# Fitting a minibinder to a VapC family toxin

The surface our binder covers is a patch of helices and loops on a type II toxin-antitoxin system VapC family toxin from Verrucomicrobiota. A loop of leucines and proline lies beside a helix bearing tryptophan and threonine, making a largely nonpolar landing place with glutamates nearby.

Target sequence: MPMILLDTCTLLWLAMEPQKLSAHASTTLDQASIVWISAISAFEIAQKHAKGKLLLPLSPREWIETAMASHQLRLLPLDLESAVAAAALPNHHADPFDRLLIATAMHHQLTLVTPDPHIHAYPNLSTTW

Starting minibinder, 77 residues: DEEARQAFLGQARIVAEHQLRKNRSRLGSQDEKLFQEMLRAMEEFAEEFIRVNGLKDPEKLREETKRVFDSLIRKFR

Modelled complex:
């Protein structure tokens, strides 16, 4: 059974708009042994909320804790290796949050669940949607 | 539109889940069945909220959802 990592978009959709998940992504989530979210996604959500770019009906902390409890998600801290590796990724145009998620998935050998075809194009990254 | 309506209902659902989990001890031994019944009632409220107020103001939604939750929990005691 795969261990998976959600990108931030998939986390938001899982928690509030599950109809936007593909059938395959939904099945993958149901069958995974561990579903990880990254502390990087927590930061991205909190930052966008603070800037008014993401409207949330709860504080970012409450939102994340509720989503984790409701969907049995585990939080993966950002380690030094993943943080450093993100800067060395070959794509200079990727969003910094995406680069950190990609590096985290690579380092921890997780399958990254993401709808973003740009991320699916990375070599040596296991992805699904 | 329907996509915006579904997004707003998703917000209402997570607020409801937060309230239920935060107040689990007040709900007694009831669990999944009561949780689902309260979610249905809160979704019905969210549809009426949309009809009256439109798809705006998540803070007002949070406040009104909490008020509806408090009313419902008194009825289920």
């Amino acid at each position: 059974m795969p261990m998976i990592l959600l990108d931030t978009c998939t986390l938001l959709w899982l928690a509030m708009e599950p109809q936007k998940l593909s059938a395959h992504a939904s099945t993958t989530l149901d069958q995974a042994s561990i579903v990880w979210i990254s502390a990087i996604s927590a930061f991205e959500i909190a930052q966008k909320h603070a800037k008014g770019k993401l409207l949330l009906p709860l504080s970012p902390r409450e939102w994340i804790e509720t989503a984790m409890a409701s969907h049995q998600l585990r939080l993966l801290p950002l380690d030094l290796e993943s943080a450093v590796a993100a800067a060395a990724l070959p794509n200079h145009h990727a969003d910094p949050f995406d680069r950190l998620l990609i590096a985290t998935a690579m380092h921890h050998q997780l399958t990254l669940v993401t709808p973003d075809p740009h991320i699916h194009a990375y070599p040596n990254l296991s992805t699904t949607w | 539109d329907e996509e915006a309506r579904q997004a707003f209902l998703g917000q209402a659902r997570i607020v409801a889940e937060h309230q239920l989990r935060k107040n689990r001890s007040r709900l007694g031994s009831q669990d999944e069945k009561l949780f689902q019944e309260m979610l249905r009632a809160m979704e019905e409220f969210a549809e009426e909220f949309i009809r009256v107020n439109g798809l705006k103001d998540p803070e007002k939604l949070r406040e009104e959802t909490k008020r509806v939750f408090d009313s419902l929990i008194r009825k289920f005691r």

Every structure and outcome discussed here is computed rather than measured.

At the start, the binder's first helix does most of the touching. Its Gln11, Val15 and His18 meet the target loop at Pro57 and Leu58, while its Ile14, Glu17 and Arg21 follow the target helix from Trp63 to Ser70. The binder's third helix adds Pro58 and Arg62. Each new design is made from, and compared with, the best so far, which we call the working design.

## 1. Ile14Thr

Where does Ile14Thr land relative to the starting design?

Result: Far below it, by prediction. Binder Ile14 rests against target Trp63 and Thr66, and with threonine the binder has no reliable placement. A smaller, polar side chain probably covers this patch poorly.

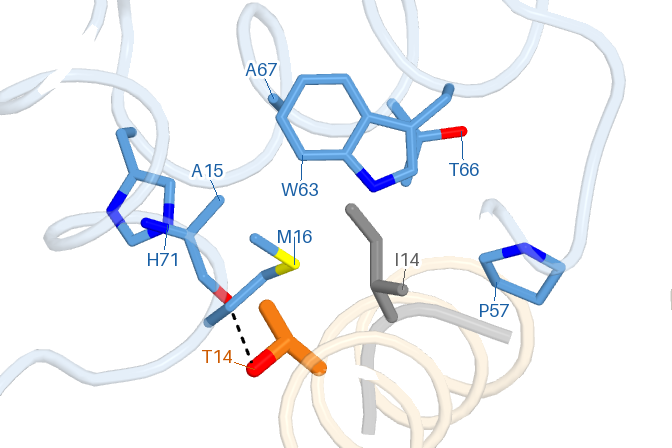
Ile14Thr near target Trp63 and Thr66, with the old side chain gray, the new one orange and target residues blue. Only one of the repeated predictions is pictured each time, with dashes for its possible hydrogen bonds; only those that persist from model to model count as bonds in the text.

## 2. Gly10Trp+Arg62Phe

If you try Gly10Trp+Arg62Phe, what do you anticipate for binding?

Result: A predicted decline. Binder Gly10 only grazes target Met16, while binder Arg62 lies against target Leu58 and forms a salt bridge with target Glu62. The edited complex is uncertain. Crowding by tryptophan or loss of the charge pair could each be responsible.

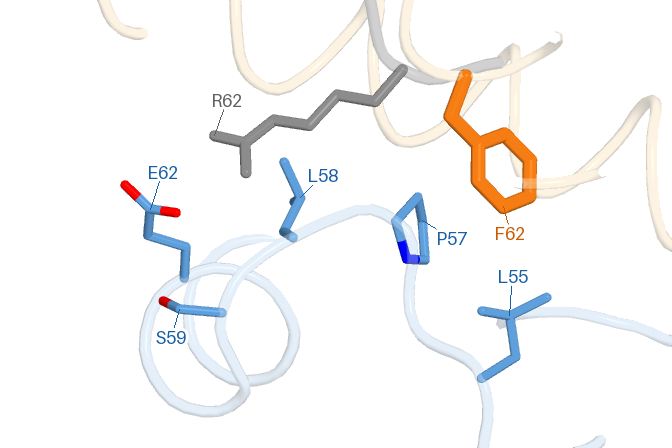
Arg62Phe near target Pro57, Leu58 and Glu62.

## 3. Val15Thr

How does Val15Thr affect the binder?

Result: It probably underperforms the working design. Binder Val15 touches target Pro57 and Leu58, and the edit leaves the binding geometry unresolved. Threonine has nearly valine's shape but trades a methyl for a hydroxyl, which suggests that this spot prefers a nonpolar partner.

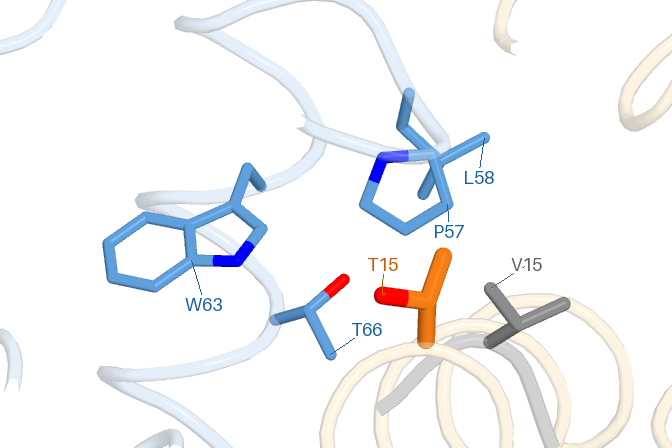
Val15Thr beside target Pro57 and Leu58.

## 4. Ile14Trp

Where does Ile14Trp stand against the working design?

Result: Far below it in predicted binding. The isoleucine's fit against target Trp63 and Thr66 gives way to a complex that cannot be modelled with confidence. Tryptophan is hydrophobic too, but is probably too bulky here.

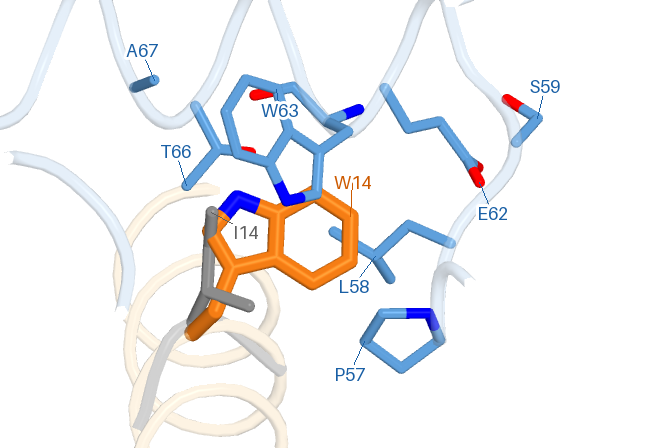
Ile14Trp laid onto the working design's pose, near target Trp63 and Thr66.

## 5. Gln11Pro

What would you expect from Gln11Pro?

Result: A steep computed decline. Binder Gln11 leans on target Pro57, whereas the proline design finds no convincing position. Proline lacks the backbone hydrogen that a helix needs for its hydrogen bonds, so it may distort the main binding helix.

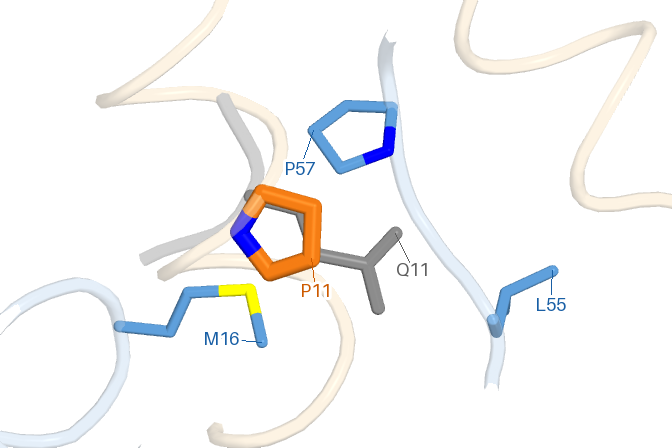
Gln11Pro near target Met16, Leu55 and Pro57.

## 6. Ala7Glu+Gln11Glu

How does Ala7Glu+Gln11Glu compare with the working design?

Result: It is predicted to underperform by a wide margin. Binder Ala7 touches target Glu17 and binder Gln11 touches target Pro57; after the edits, no contacts can be trusted. Repulsion from the target's glutamate is plausible, as is the cost of placing a charge against the nonpolar loop.

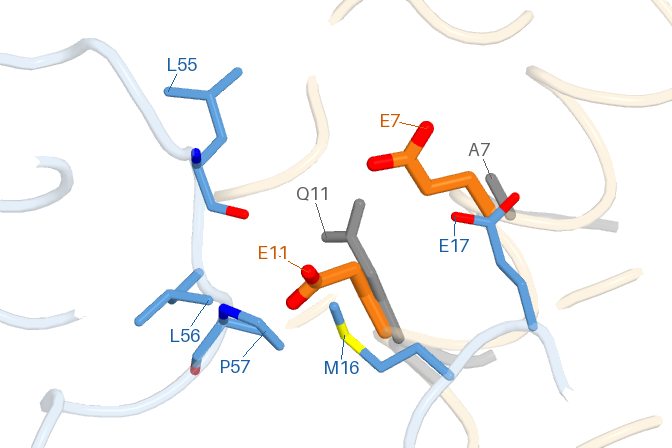
Ala7Glu+Gln11Glu laid onto the working design's pose, near target Glu17 and Pro57.

## 7. Thr65Val

Where would you place Thr65Val relative to the working design?

Result: Far above it, by prediction, and it becomes the working design. Position 65, in the binder's third helix, makes no lasting target contact with either side chain, although binder Pro58 gains a contact with target Leu56. Replacing a hydroxyl with a methyl may improve the binder's internal packing, but that is an inference.

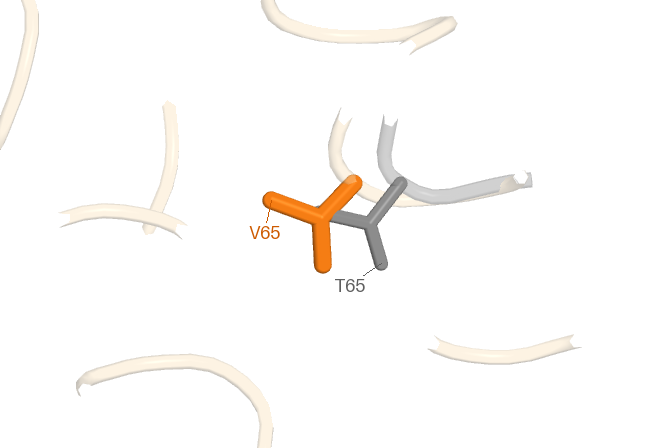
Thr65Val, with no target residue close enough to draw.

## 8. Val52Thr

If you now add Val52Thr, what happens to binding?

Result: A predicted improvement, so Thr52 joins Val65 in the working design. Neither side chain at this second-helix position steadily touches the target, and a salt bridge between binder Glu3 and target Lys20 disappears. The contacts do not explain the gain.

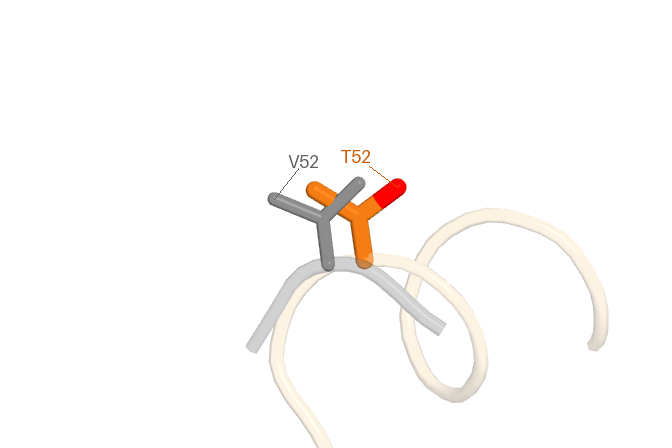
Val52Thr, with no target residue in drawing range.

## 9. Val15Phe

How does the binder fare with Val15Phe?

Result: It is expected to fall far short of the working design. Phenylalanine still meets target Pro57 and Leu58, and new contacts appear, including a hydrogen bond from binder His18 to target Thr66. However, binder Pro58 loses target Leu56 and Pro57, and binder Arg62 loses target Leu58. The larger ring may wedge the third helix away from the loop.

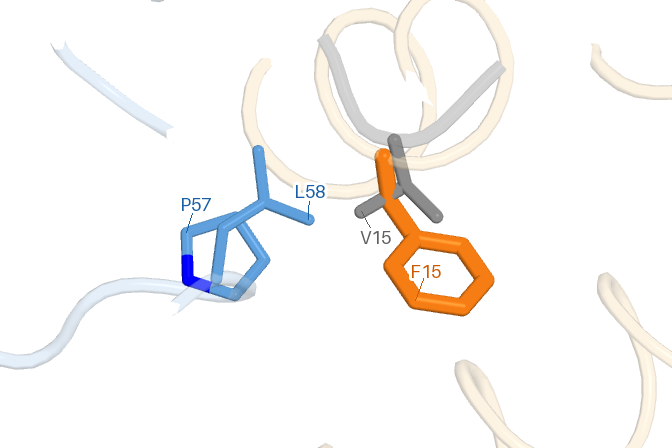
Val15Phe beside target Pro57 and Leu58.

## 10. Asn53Tyr+Phe76Met

Where does Asn53Tyr+Phe76Met land?

Result: Below the working design, as modelled. Neither binder position holds a target contact before or after, so the interface offers no explanation, and we cannot assign the loss to either edit.

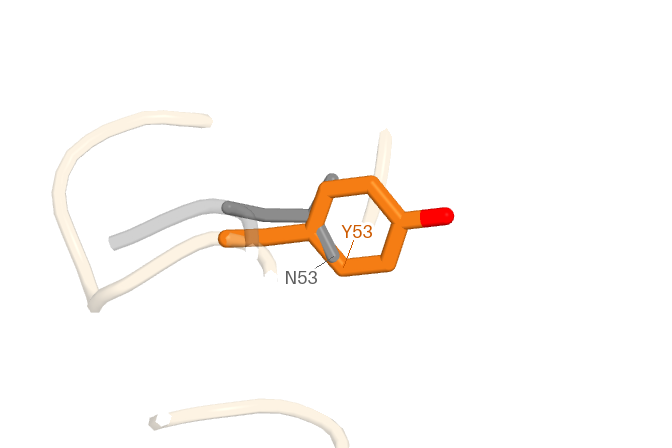
Asn53Tyr, with no target residue near enough to show.

## 11. Gln11Arg

What do you anticipate from Gln11Arg?

Result: A large drop in predicted binding. Glutamine sits against target Pro57, but with arginine the binder's placement becomes doubtful. Proline and a glutamate-containing pair also lose, so glutamine may offer a useful combination of moderate length, neutrality and helix compatibility.

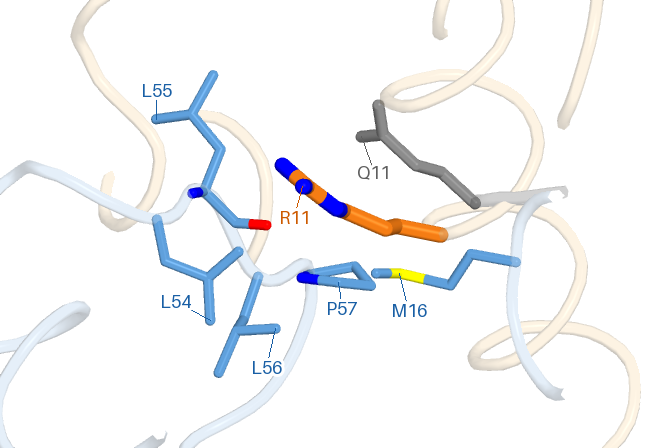
Gln11Arg near target Met16, Leu55 and Pro57.

## 12. Gln6Arg+Val15Phe

How does Gln6Arg+Val15Phe measure up?

Result: It probably underperforms the working design, and greatly. Binder Gln6 only brushes target Met16 and Gln19, whereas arginine settles against the latter. Binder Phe15 keeps valine's partners, but the third helix again loses its packing on the target loop. This repeats the pattern of Val15Phe alone, which Gln6Arg does not rescue.

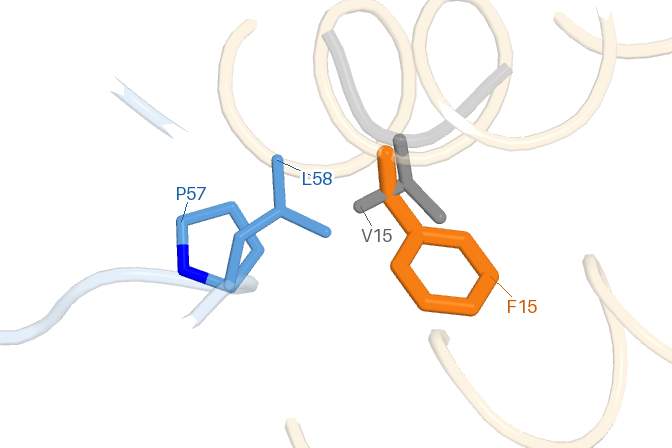
The Val15Phe edit of this pair, beside target Pro57 and Leu58.

## 13. Ile14Leu

Where does Ile14Leu sit relative to the working design?

Result: Below it, by prediction. In the working design, isoleucine touches target Met16, Trp63 and Thr66. Leucine keeps the last two and exchanges Met16 for target Ala15 and Leu58. The side chains are equal in size, so the position of the branch seems to matter.

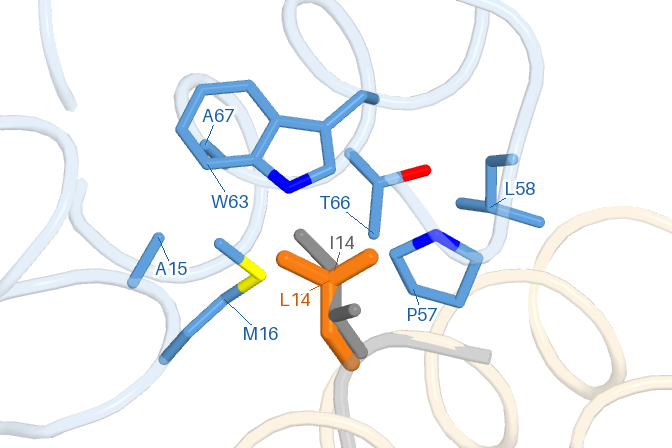
Ile14Leu among target Ala15, Met16, Leu58, Trp63 and Thr66.

## 14. Glu17Phe+Glu48Lys

If you try Glu17Phe+Glu48Lys, what outcome do you expect?

Result: A sharp computed decline. Binder position 17 trades a hydrogen bond with target Ser70 for packing against it, while binder position 48 has no stable target contact either way. Binder Ile14 also loses target Met16, and binder Val15 loses target Leu58. That loosening may explain the decline, though either edit could cause it.

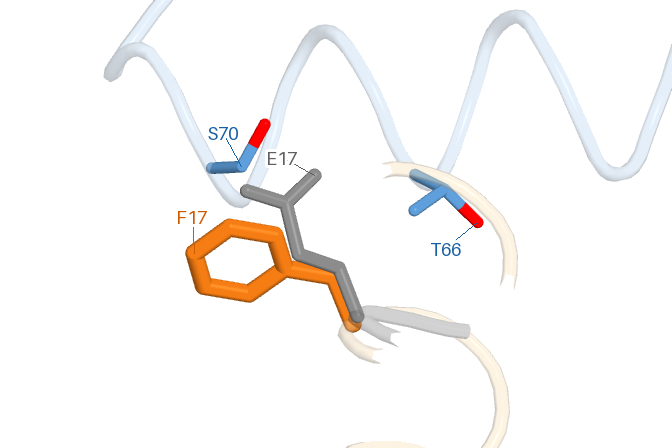
Glu17Phe near target Thr66 and Ser70.

## 15. Asp70Leu

What does Asp70Leu do to the binder?

Result: It probably matches the working design, and the edit is not kept. Neither aspartate nor leucine at this third-helix position engages the target, which is consistent with so little change.

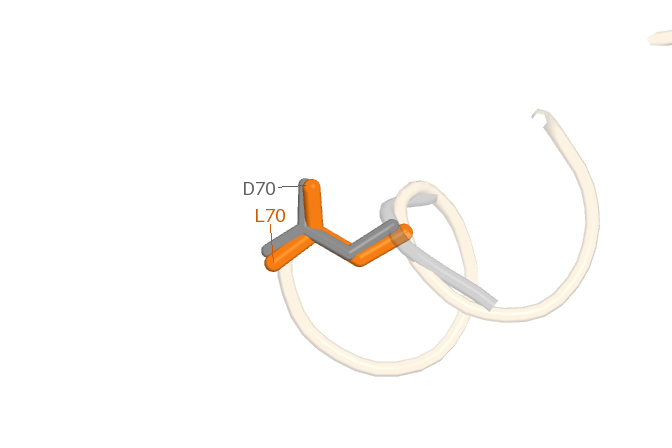
Asp70Leu, with no target residue close enough to appear.

## 16. Val15Phe+Glu17Phe

Where would you put Val15Phe+Glu17Phe?

Result: Far below the working design in predicted binding. Beforehand, binder Val15 meets target Pro57 and Leu58, and binder Glu17 hydrogen-bonds to target Ser70. With both rings, no dependable arrangement emerges. Val15Phe is a likely contributor, since it loses heavily on its own.

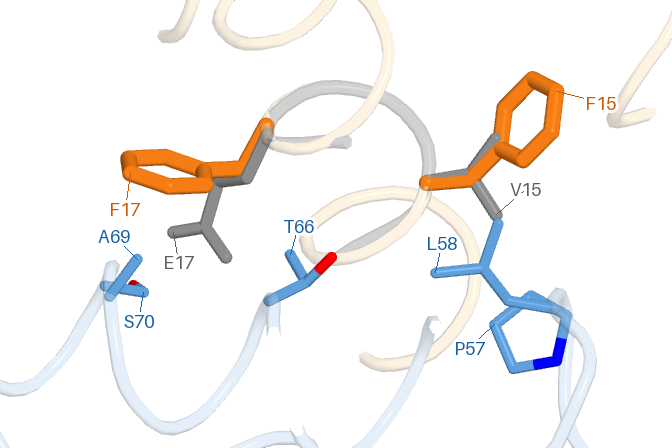
Val15Phe+Glu17Phe near target Pro57, Leu58, Thr66, Ala69 and Ser70.

## 17. Glu17Phe+Asn53Tyr

What do you anticipate from Glu17Phe+Asn53Tyr?

Result: A predicted improvement, and both edits enter the working design. In place of glutamate's hydrogen bond to target Ser70, binder Phe17 lies across target Thr66, Ala69 and Ser70. Binder Tyr53 just reaches target Leu55, where asparagine has no steady contact.

The binder also shifts. Its Ala7 picks up target Glu17, and its Gln11 gains packing on target Met16 and a hydrogen bond to the backbone of target Leu55. Meanwhile, binder Ile14 leaves target Met16, and binder Pro58 leaves target Leu56 and Pro57. Both edits appear in losing designs with other partners, so the benefit may depend on the pair and its new pose. Neither can take the credit alone.

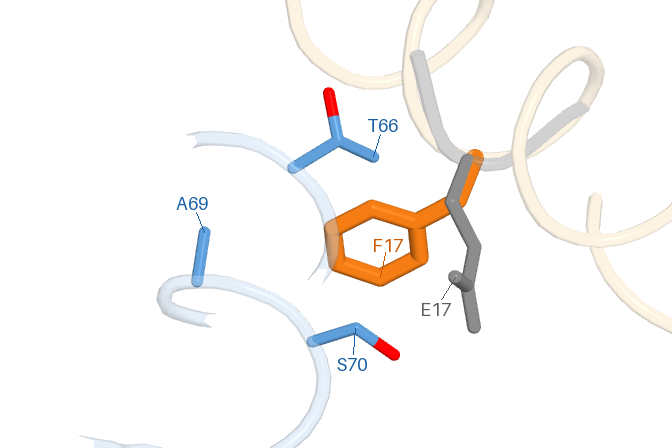
Glu17Phe beside target Thr66, Ala69 and Ser70.

## What this target wants

The best design overall is design 17, which carries Glu17Phe+Val52Thr+Asn53Tyr+Thr65Val. It is predicted to bind far better than the start, with a confidently modelled interface.

Final sequence: DEEARQAFLGQARIVAFHQLRKNRSRLGSQDEKLFQEMLRAMEEFAEEFIRTYGLKDPEKLREEVKRVFDSLIRKFR

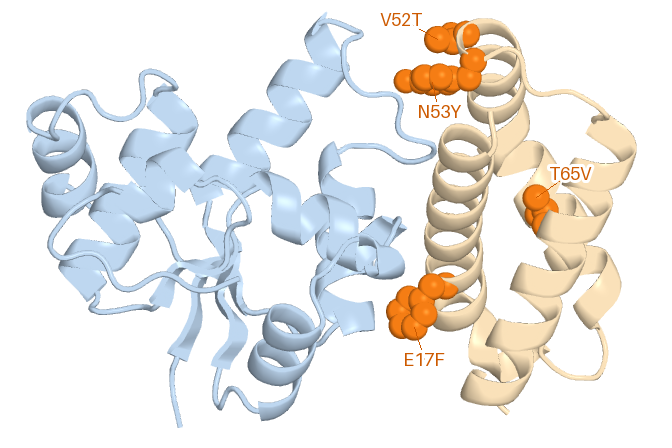
The final complex, with the target pale blue, the binder pale orange and side chains that differ from the start as orange spheres.

The predictions favor an interface carried by the binder's first helix, with closely fitted nonpolar side chains at its center: isoleucine at 14 against target Trp63 and Thr66, and valine at 15 against target Pro57. At binder position 11 they favor neutral glutamine, which in the final model hydrogen-bonds to target Trp63 and the Leu55 backbone. Binder His18 hydrogen-bonds to target Thr66, binder Arg21 rests on target Ala69, and the second helix's Phe45, Glu48 and Phe49 gather around target Leu55, though no design tests these residues individually.

Phenylalanine at binder position 17 is favored only alongside Tyr53, among the pairings tried. Away from the contact surface, the predictions favor valine at binder position 65 and threonine at 52. They disfavor proline or arginine at 11, glutamates at 7 and 11 together, polar or bulky replacements at 14 and 15, and even the modest reshaping of Ile14 to leucine.